The binder covered a largely helical surface of an acyl carrier protein from Streptomyces, where exposed phenylalanine and leucine side chains lay among acidic residues. Every binding outcome below was computed from the interface of a predicted structure, and nothing was measured.

Target sequence: MFDEMRSQMSQTPGTENGADRIPELWAEVLGAGSDPNLGFLENGGDSFRALTLSTRIHEETGVEIDFLDILESENVHALRDLLRSAADSS

Starting minibinder, 89 residues: SPEEERRARAYRRRALELLREIARRNRGSPRVRRAVRELMRVLERLPISADLLEFTVAILERVLERPRYAPAMERLLRVLERDVIRRAQ

This is the structural model for those sequences.
């Protein structure tokens, strides 16, 4: 039975689960009341929260996203796309 | 605490060094150099915690590592200044 191997493979950090973590990490940093369709700054983000989010993304995915790109993100979906693009280039 | 004050002094000195380097690399931009001077003034005058100064250093180090953001440098320094002031209150 390969169920155990399948479960262990799904625990591999980084690639297939990385972008799925972005909405949770965004809300963790900006607060549960944040609006995923508003930009990082419009949700009360600042330079320090952007740095925190960059660090959290790197811890979870191994992918480095520049905090400046986070600061300028127009919504959570733009950040997910940025992570997918960065992960594909590695 | 004396240890907190010593950490703060060290990070403040480092942040000022990084800001001087940003100004040096941007000698052709009077606006960037003015933004640097104003942020240096904030760092020297406000009671800022060692943790906030450490994060400020981390931001400034990343700014220096990514010259592609030079066109946005003035805006970034102004945002950082605002954010430091807001958090120091």
């Amino acid at each position: 039975m390969f169920d155990e191997m399948r479960s262990q493979m799904s625990q591999t950090p980084g690639t297939e689960n990385g972008a799925d973590r972005i909405p949770e990490l965004w809300a963790e940093v900006l607060g549960a009341g944040s609006d995923p369709n508003l930009g990082f700054l419009e949700n009360g983000g600042d330079s320090f929260r952007a740095l925190t989010l960059s660090t959290r993304i790197h811890e979870e995915t191994g992918v480095e996203i520049d905090f400046l790109d986070i600061l300028e993100s127009e919504n959570v979906h733009a950040l997910r796309d940025l992570l997918r693009s960065a992960a594909d280039s590695s | 605490s004396p240890e907190e004050e010593r950490r703060a002094r060290a990070y403040r000195r480092r942040a000022l060094e990084l800001l001087r380097e940003i100004a040096r690399r941007n000698r052709g931009s009077p606006r960037v150099r003015r933004a640097v001077r104003e942020l240096m003034r904030v760092l020297e005058r406000l009671p800022i915690s060692a943790d906030l100064l450490e994060f400020t250093v981390a931001i400034l180090e990343r700014v220096l590592e990514r010259p592609r953001y030079a066109p946005a440098m003035e805006r970034l320094l102004r945002v950082l200044e605002r954010d430091v002031i807001r958090r120091a209150q």

Each variant was made from, and compared with, the best design so far, termed the reference.

## Variant A72R

Ala72, in a binder loop, had no stable contact with the target. Its mutation to arginine was predicted to boost binding, and the variant became the reference. Arg72 formed salt bridges with target Asp66 and Asp69 and lay against Leu68. This charge pairing probably outweighed the loss of a hydrogen bond between binder Tyr69 and target Asp66.

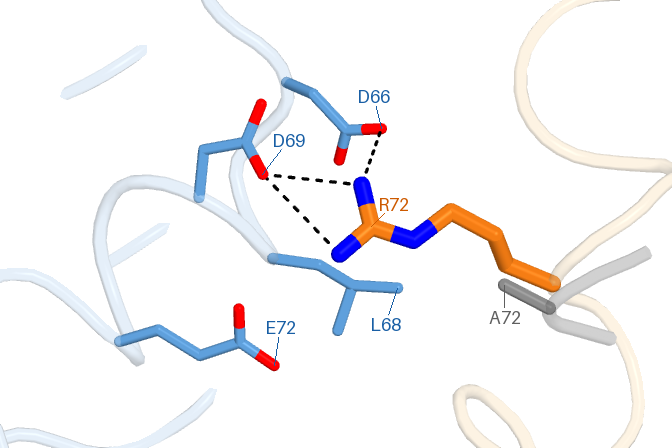
A72R with the old binder overlaid on the new pose, showing the old side chain in gray, the new in orange, and target Asp66, Leu68, Asp69 and Glu72 in blue. Only one of the repeated predictions is pictured each time, with dashes for its possible hydrogen bonds; only those that persist from model to model count as bonds in the text.

## Variant R66H

In the new reference, binder loop residue Arg66 formed a salt bridge with target Glu64. Computed binding went down with histidine in its place. Shorter and mostly uncharged, His66 made no lasting contact, so the missing ion pair was the likely cause.

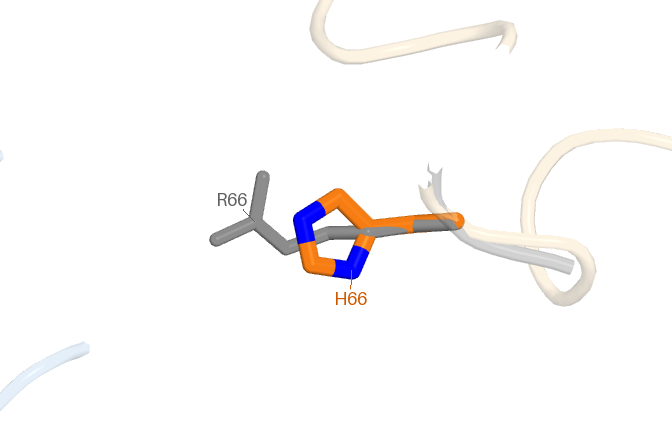
R66H in overlay, with no target residue near enough to draw.

## Variant R82N

Arg82, in binder helix 4, only grazed target Leu41. Asparagine here was predicted to diminish binding. Asn82 had no steady partner, and binder Arg72 lost its bridge to target Asp66 while contacts formed elsewhere, suggesting an indirect effect.

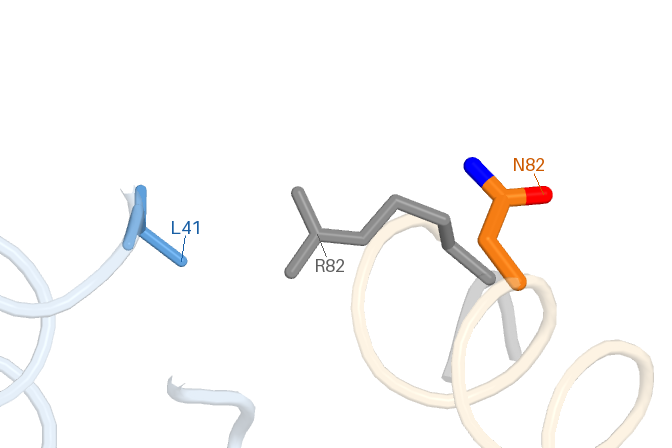
R82N beside target Leu41.

## Variant R68K

Lysine replaced binder loop residue Arg68, which rested against target Glu64. Computed binding fell. Lys68 touched target Asp66 instead, but with the charge conserved, this shift offered no clear explanation.

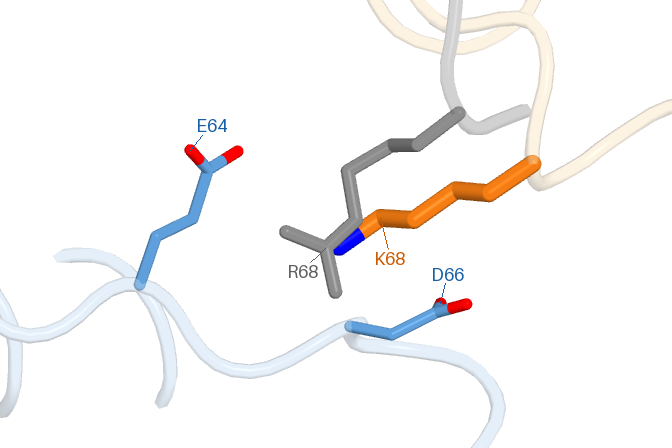
R68K with target Glu64 and Asp66.

## Variant Y69S

Binder loop residue Tyr69 lay against target Asp66 and Phe67. Serine left predicted binding about the same, and the reference was retained. Ser69 kept neither contact, and binder Glu65 approached the like-charged target Glu64. The ring was apparently dispensable in this background.

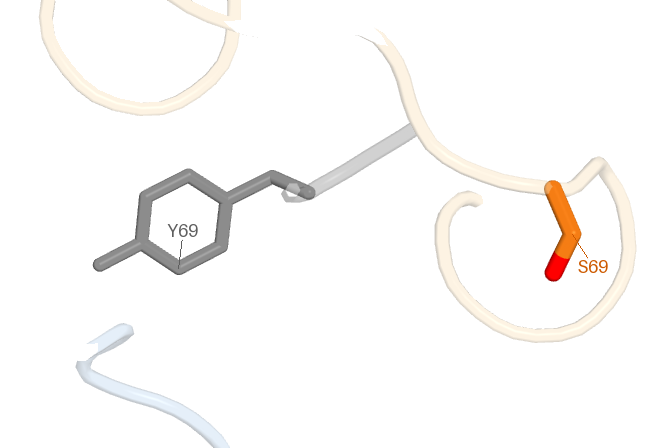
Y69S in overlay, with no target residue within drawing range.

## Variant R75M

Arg75, in binder helix 4, paired with target Glu72. Mutation to methionine was predicted to diminish binding. Met75 leaned on target Leu68, and among several rearrangements, binder Ile59 left target Leu51 and binder Arg72 lost its bridge to target Asp66. The new contacts probably could not make up for these losses and the missing Glu72 bridge.

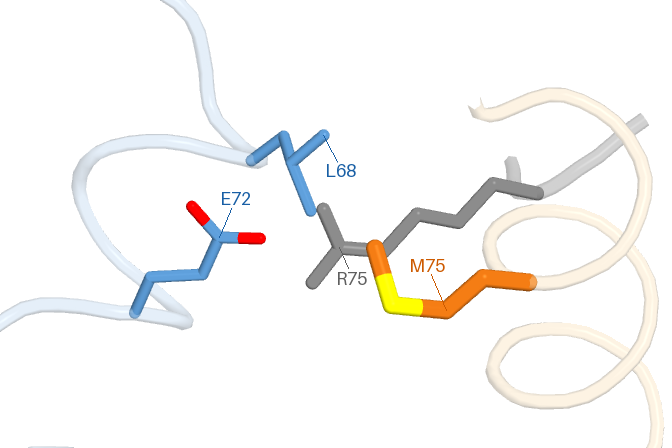
R75M with target Leu68 and Glu72.

## Variant R72Q/L76E

This variant changed binder Arg72, which bridged target Asp66 and Asp69 and touched Leu68, together with Leu76 of binder helix 4, which contacted target Phe67. Computed binding went down. Both new side chains touched target Leu68, Glu76 sat near target Asp66, and binder Tyr69 lost its packing. Lost salt bridges, lost nonpolar contact and charge repulsion were all plausible causes, but the mutations were not examined separately.

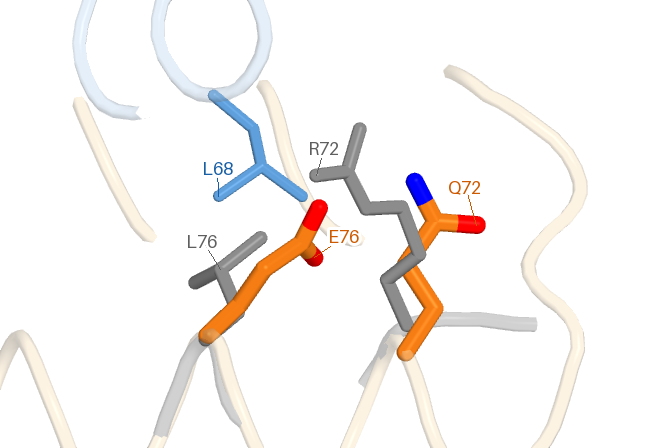
R72Q/L76E in overlay, with target Leu68.

## Variant F55G

Phe55, in binder helix 3, packed against target Phe48. Glycine was predicted to boost binding greatly, and F55G joined A72R in the reference. Gly55 scarcely reached Phe48, so new contacts did not explain the gain. Removing the bulky ring may have let Phe48 settle more comfortably against the binder.

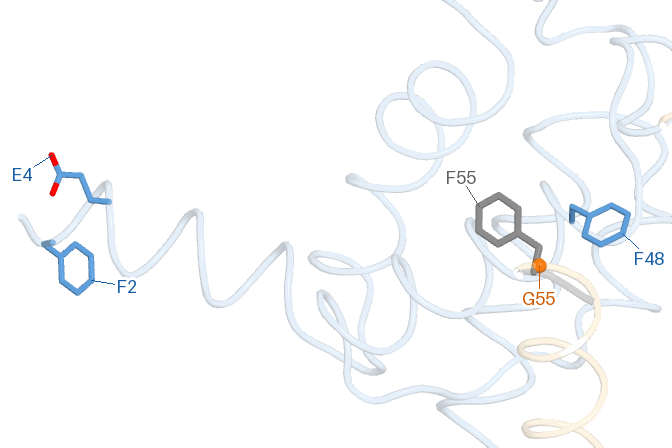
F55G with target Phe2, Glu4 and Phe48.

## Variant R68L

Binder Arg68 now formed salt bridges with target Glu64 and Asp66. With leucine, computed binding dropped. The new side chain only brushed target Asp66 and Leu68, and binder Tyr69 came away from target Asp66 and Phe67. A nonpolar residue seemed poorly suited to this acidic patch.

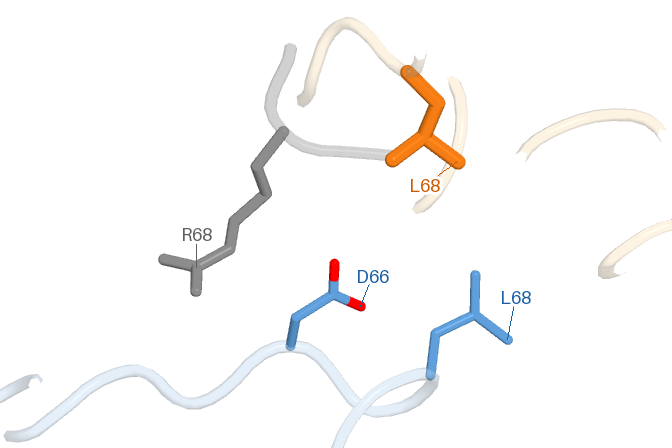
R68L in overlay, with target Asp66 and Leu68.

## Variant R66M

Binder Arg66, still paired with target Glu64, was mutated to methionine. The change was predicted to diminish binding. Like histidine, methionine found no stable partner, which suggested that a long side chain was insufficient without the positive charge.

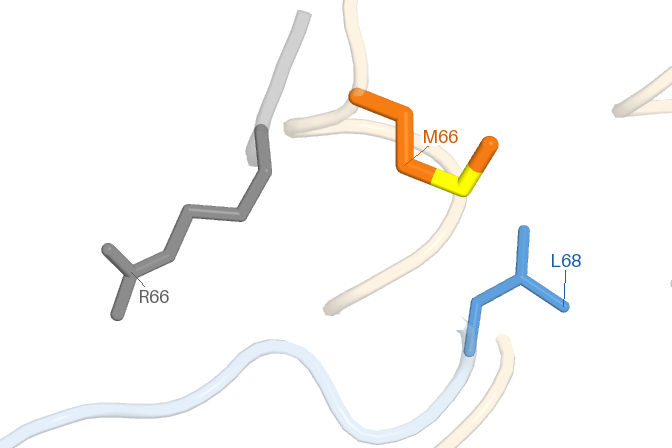
R66M in overlay, with target Leu68.

## Variant Y69I

Isoleucine replaced binder Tyr69, whose ring contacted target Asp66 and Phe67. Computed binding went down. Ile69 touched only Asp66. Because serine had shed both contacts without penalty, the branched shape of isoleucine or the changed background may have mattered more than the lost contact itself.

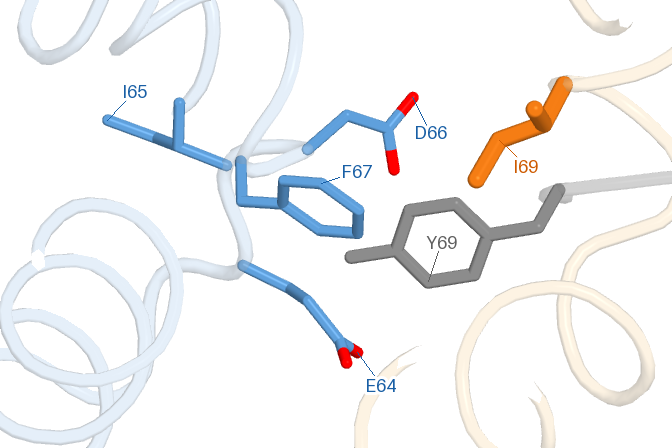
Y69I with target Glu64, Ile65, Asp66 and Phe67.

## Variant V63A/R68S

Val63, in binder helix 3, touched target Phe67, while binder Arg68 bridged target Glu64 and Asp66. Shortening both was predicted to boost binding, and the pair entered the reference. Ala63 made no persistent contact, Ser68 hydrogen-bonded to target Asp66, and binder Arg75 gained packing against target Glu72. The smaller residues may have seated the loop better, although neither could be credited alone.

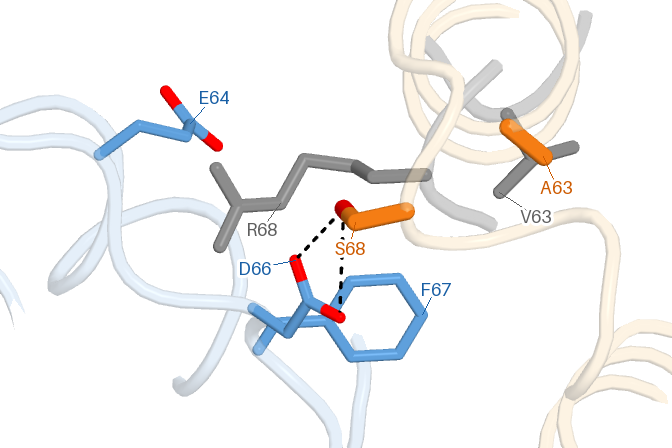
V63A/R68S with target Glu64, Asp66 and Phe67.

## Variant L80Y

Leu80, in binder helix 4, lay against target Phe48. On its mutation to tyrosine, computed binding went down sharply. Tyr80 still touched Phe48, and binder Asp83 gained packing against target Ser47, so the contacts left the drop unexplained. A larger ring with a polar hydroxyl may have fitted this nonpolar cluster badly.

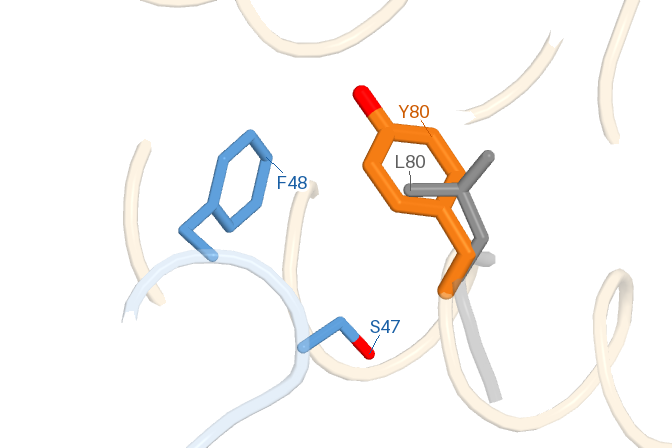
L80Y with target Ser47 and Phe48.

## Variant Y69R

Binder Tyr69 now contacted target Asp66, Phe67 and Leu68 and hydrogen-bonded to the Phe67 backbone. Arginine was predicted to diminish binding. Arg69 held no steady contact, binder Ser68 lost its hydrogen bond, and binder Arg75 lost its packing against target Glu72. In this background, tyrosine may have helped position the loop.

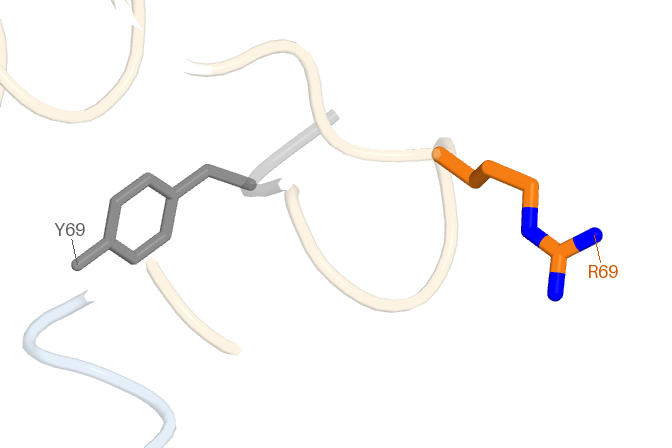
Y69R in overlay, with no target residue close enough to show.

## Variant R72K

Binder Arg72 bridged target Asp66 and Asp69 and rested on Leu68. Computed binding was essentially unchanged with lysine, and the reference kept arginine. Lys72 reproduced these interactions, suggesting that either long, positive side chain could serve.

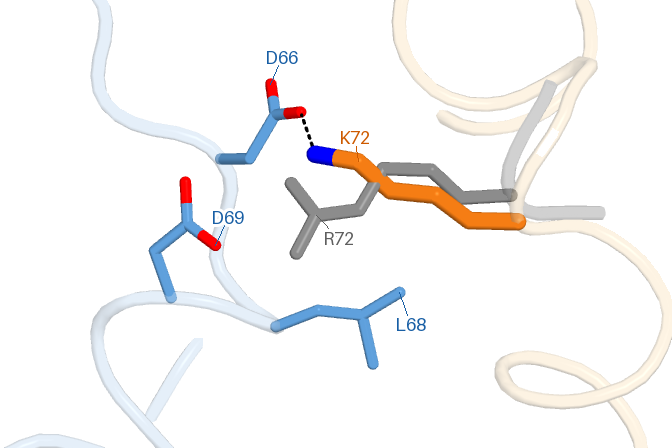
R72K with target Asp66, Leu68 and Asp69.

## Variant Y69W

Tryptophan replaced binder Tyr69, which spanned target Asp66, Phe67 and Leu68. Computed binding declined. Trp69 packed against Asp66 and Phe67 but lacked the Leu68 contact and the backbone hydrogen bond. It hydrogen-bonded to target Asp66, while binder Ser68 ceased to. The larger ring probably disturbed the loop's polar contacts.

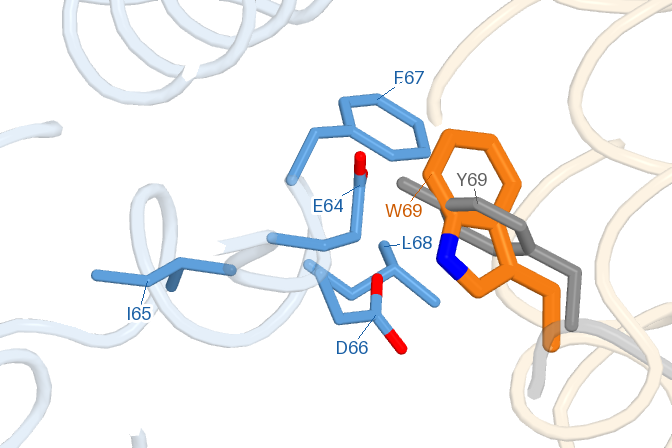
Y69W with target Glu64, Ile65, Asp66, Phe67 and Leu68.

## The resulting interface

The best design combined F55G/V63A/R68S/A72R. Its interface was modelled with confidence, and its predicted binding was far better than that of the start.

Final sequence: SPEEERRARAYRRRALELLREIARRNRGSPRVRRAVRELMRVLERLPISADLLEGTVAILERALERPSYAPRMERLLRVLERDVIRRAQ

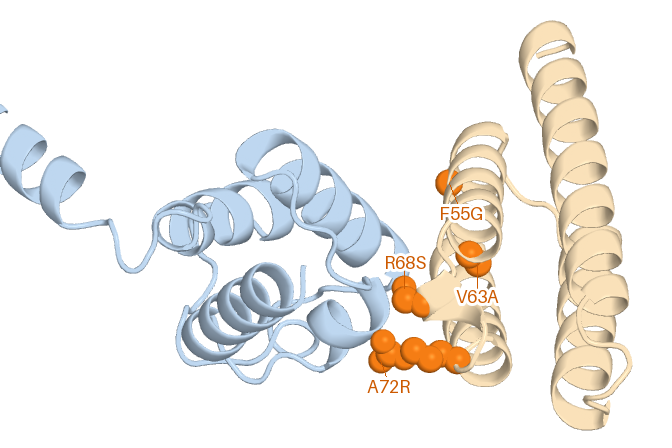
The final complex, with the target pale blue, the binder pale orange and side chains differing from the start as orange spheres.

The predictions favored a nonpolar core, with binder Leu52, Ile59, Leu80 and Val84 around target Phe48, and binder Ile59 and Leu76 against target Phe67. Extra bulk near Phe48 was disfavored: glycine far outranked phenylalanine at binder position 55, as leucine did tyrosine at 80. Beside this core, binder Asp83 hydrogen-bonded to target Ser47 and binder Arg87 paired with target Asp46, although neither was varied.

Facing the target's acidic Glu64, Asp66, Asp69 and Glu72, the predictions favored arginine at binder positions 66 and 75, and arginine or lysine at 72. They also preferred binder Ser68 together with Ala63, Arg82 over asparagine, and Tyr69 over isoleucine, arginine or tryptophan, though serine was tolerated at 69 in an earlier reference. They argued against neutralizing binder position 66 or 75, placing leucine or lysine at 68, or combining a neutral residue at 72 with an acidic one at 76.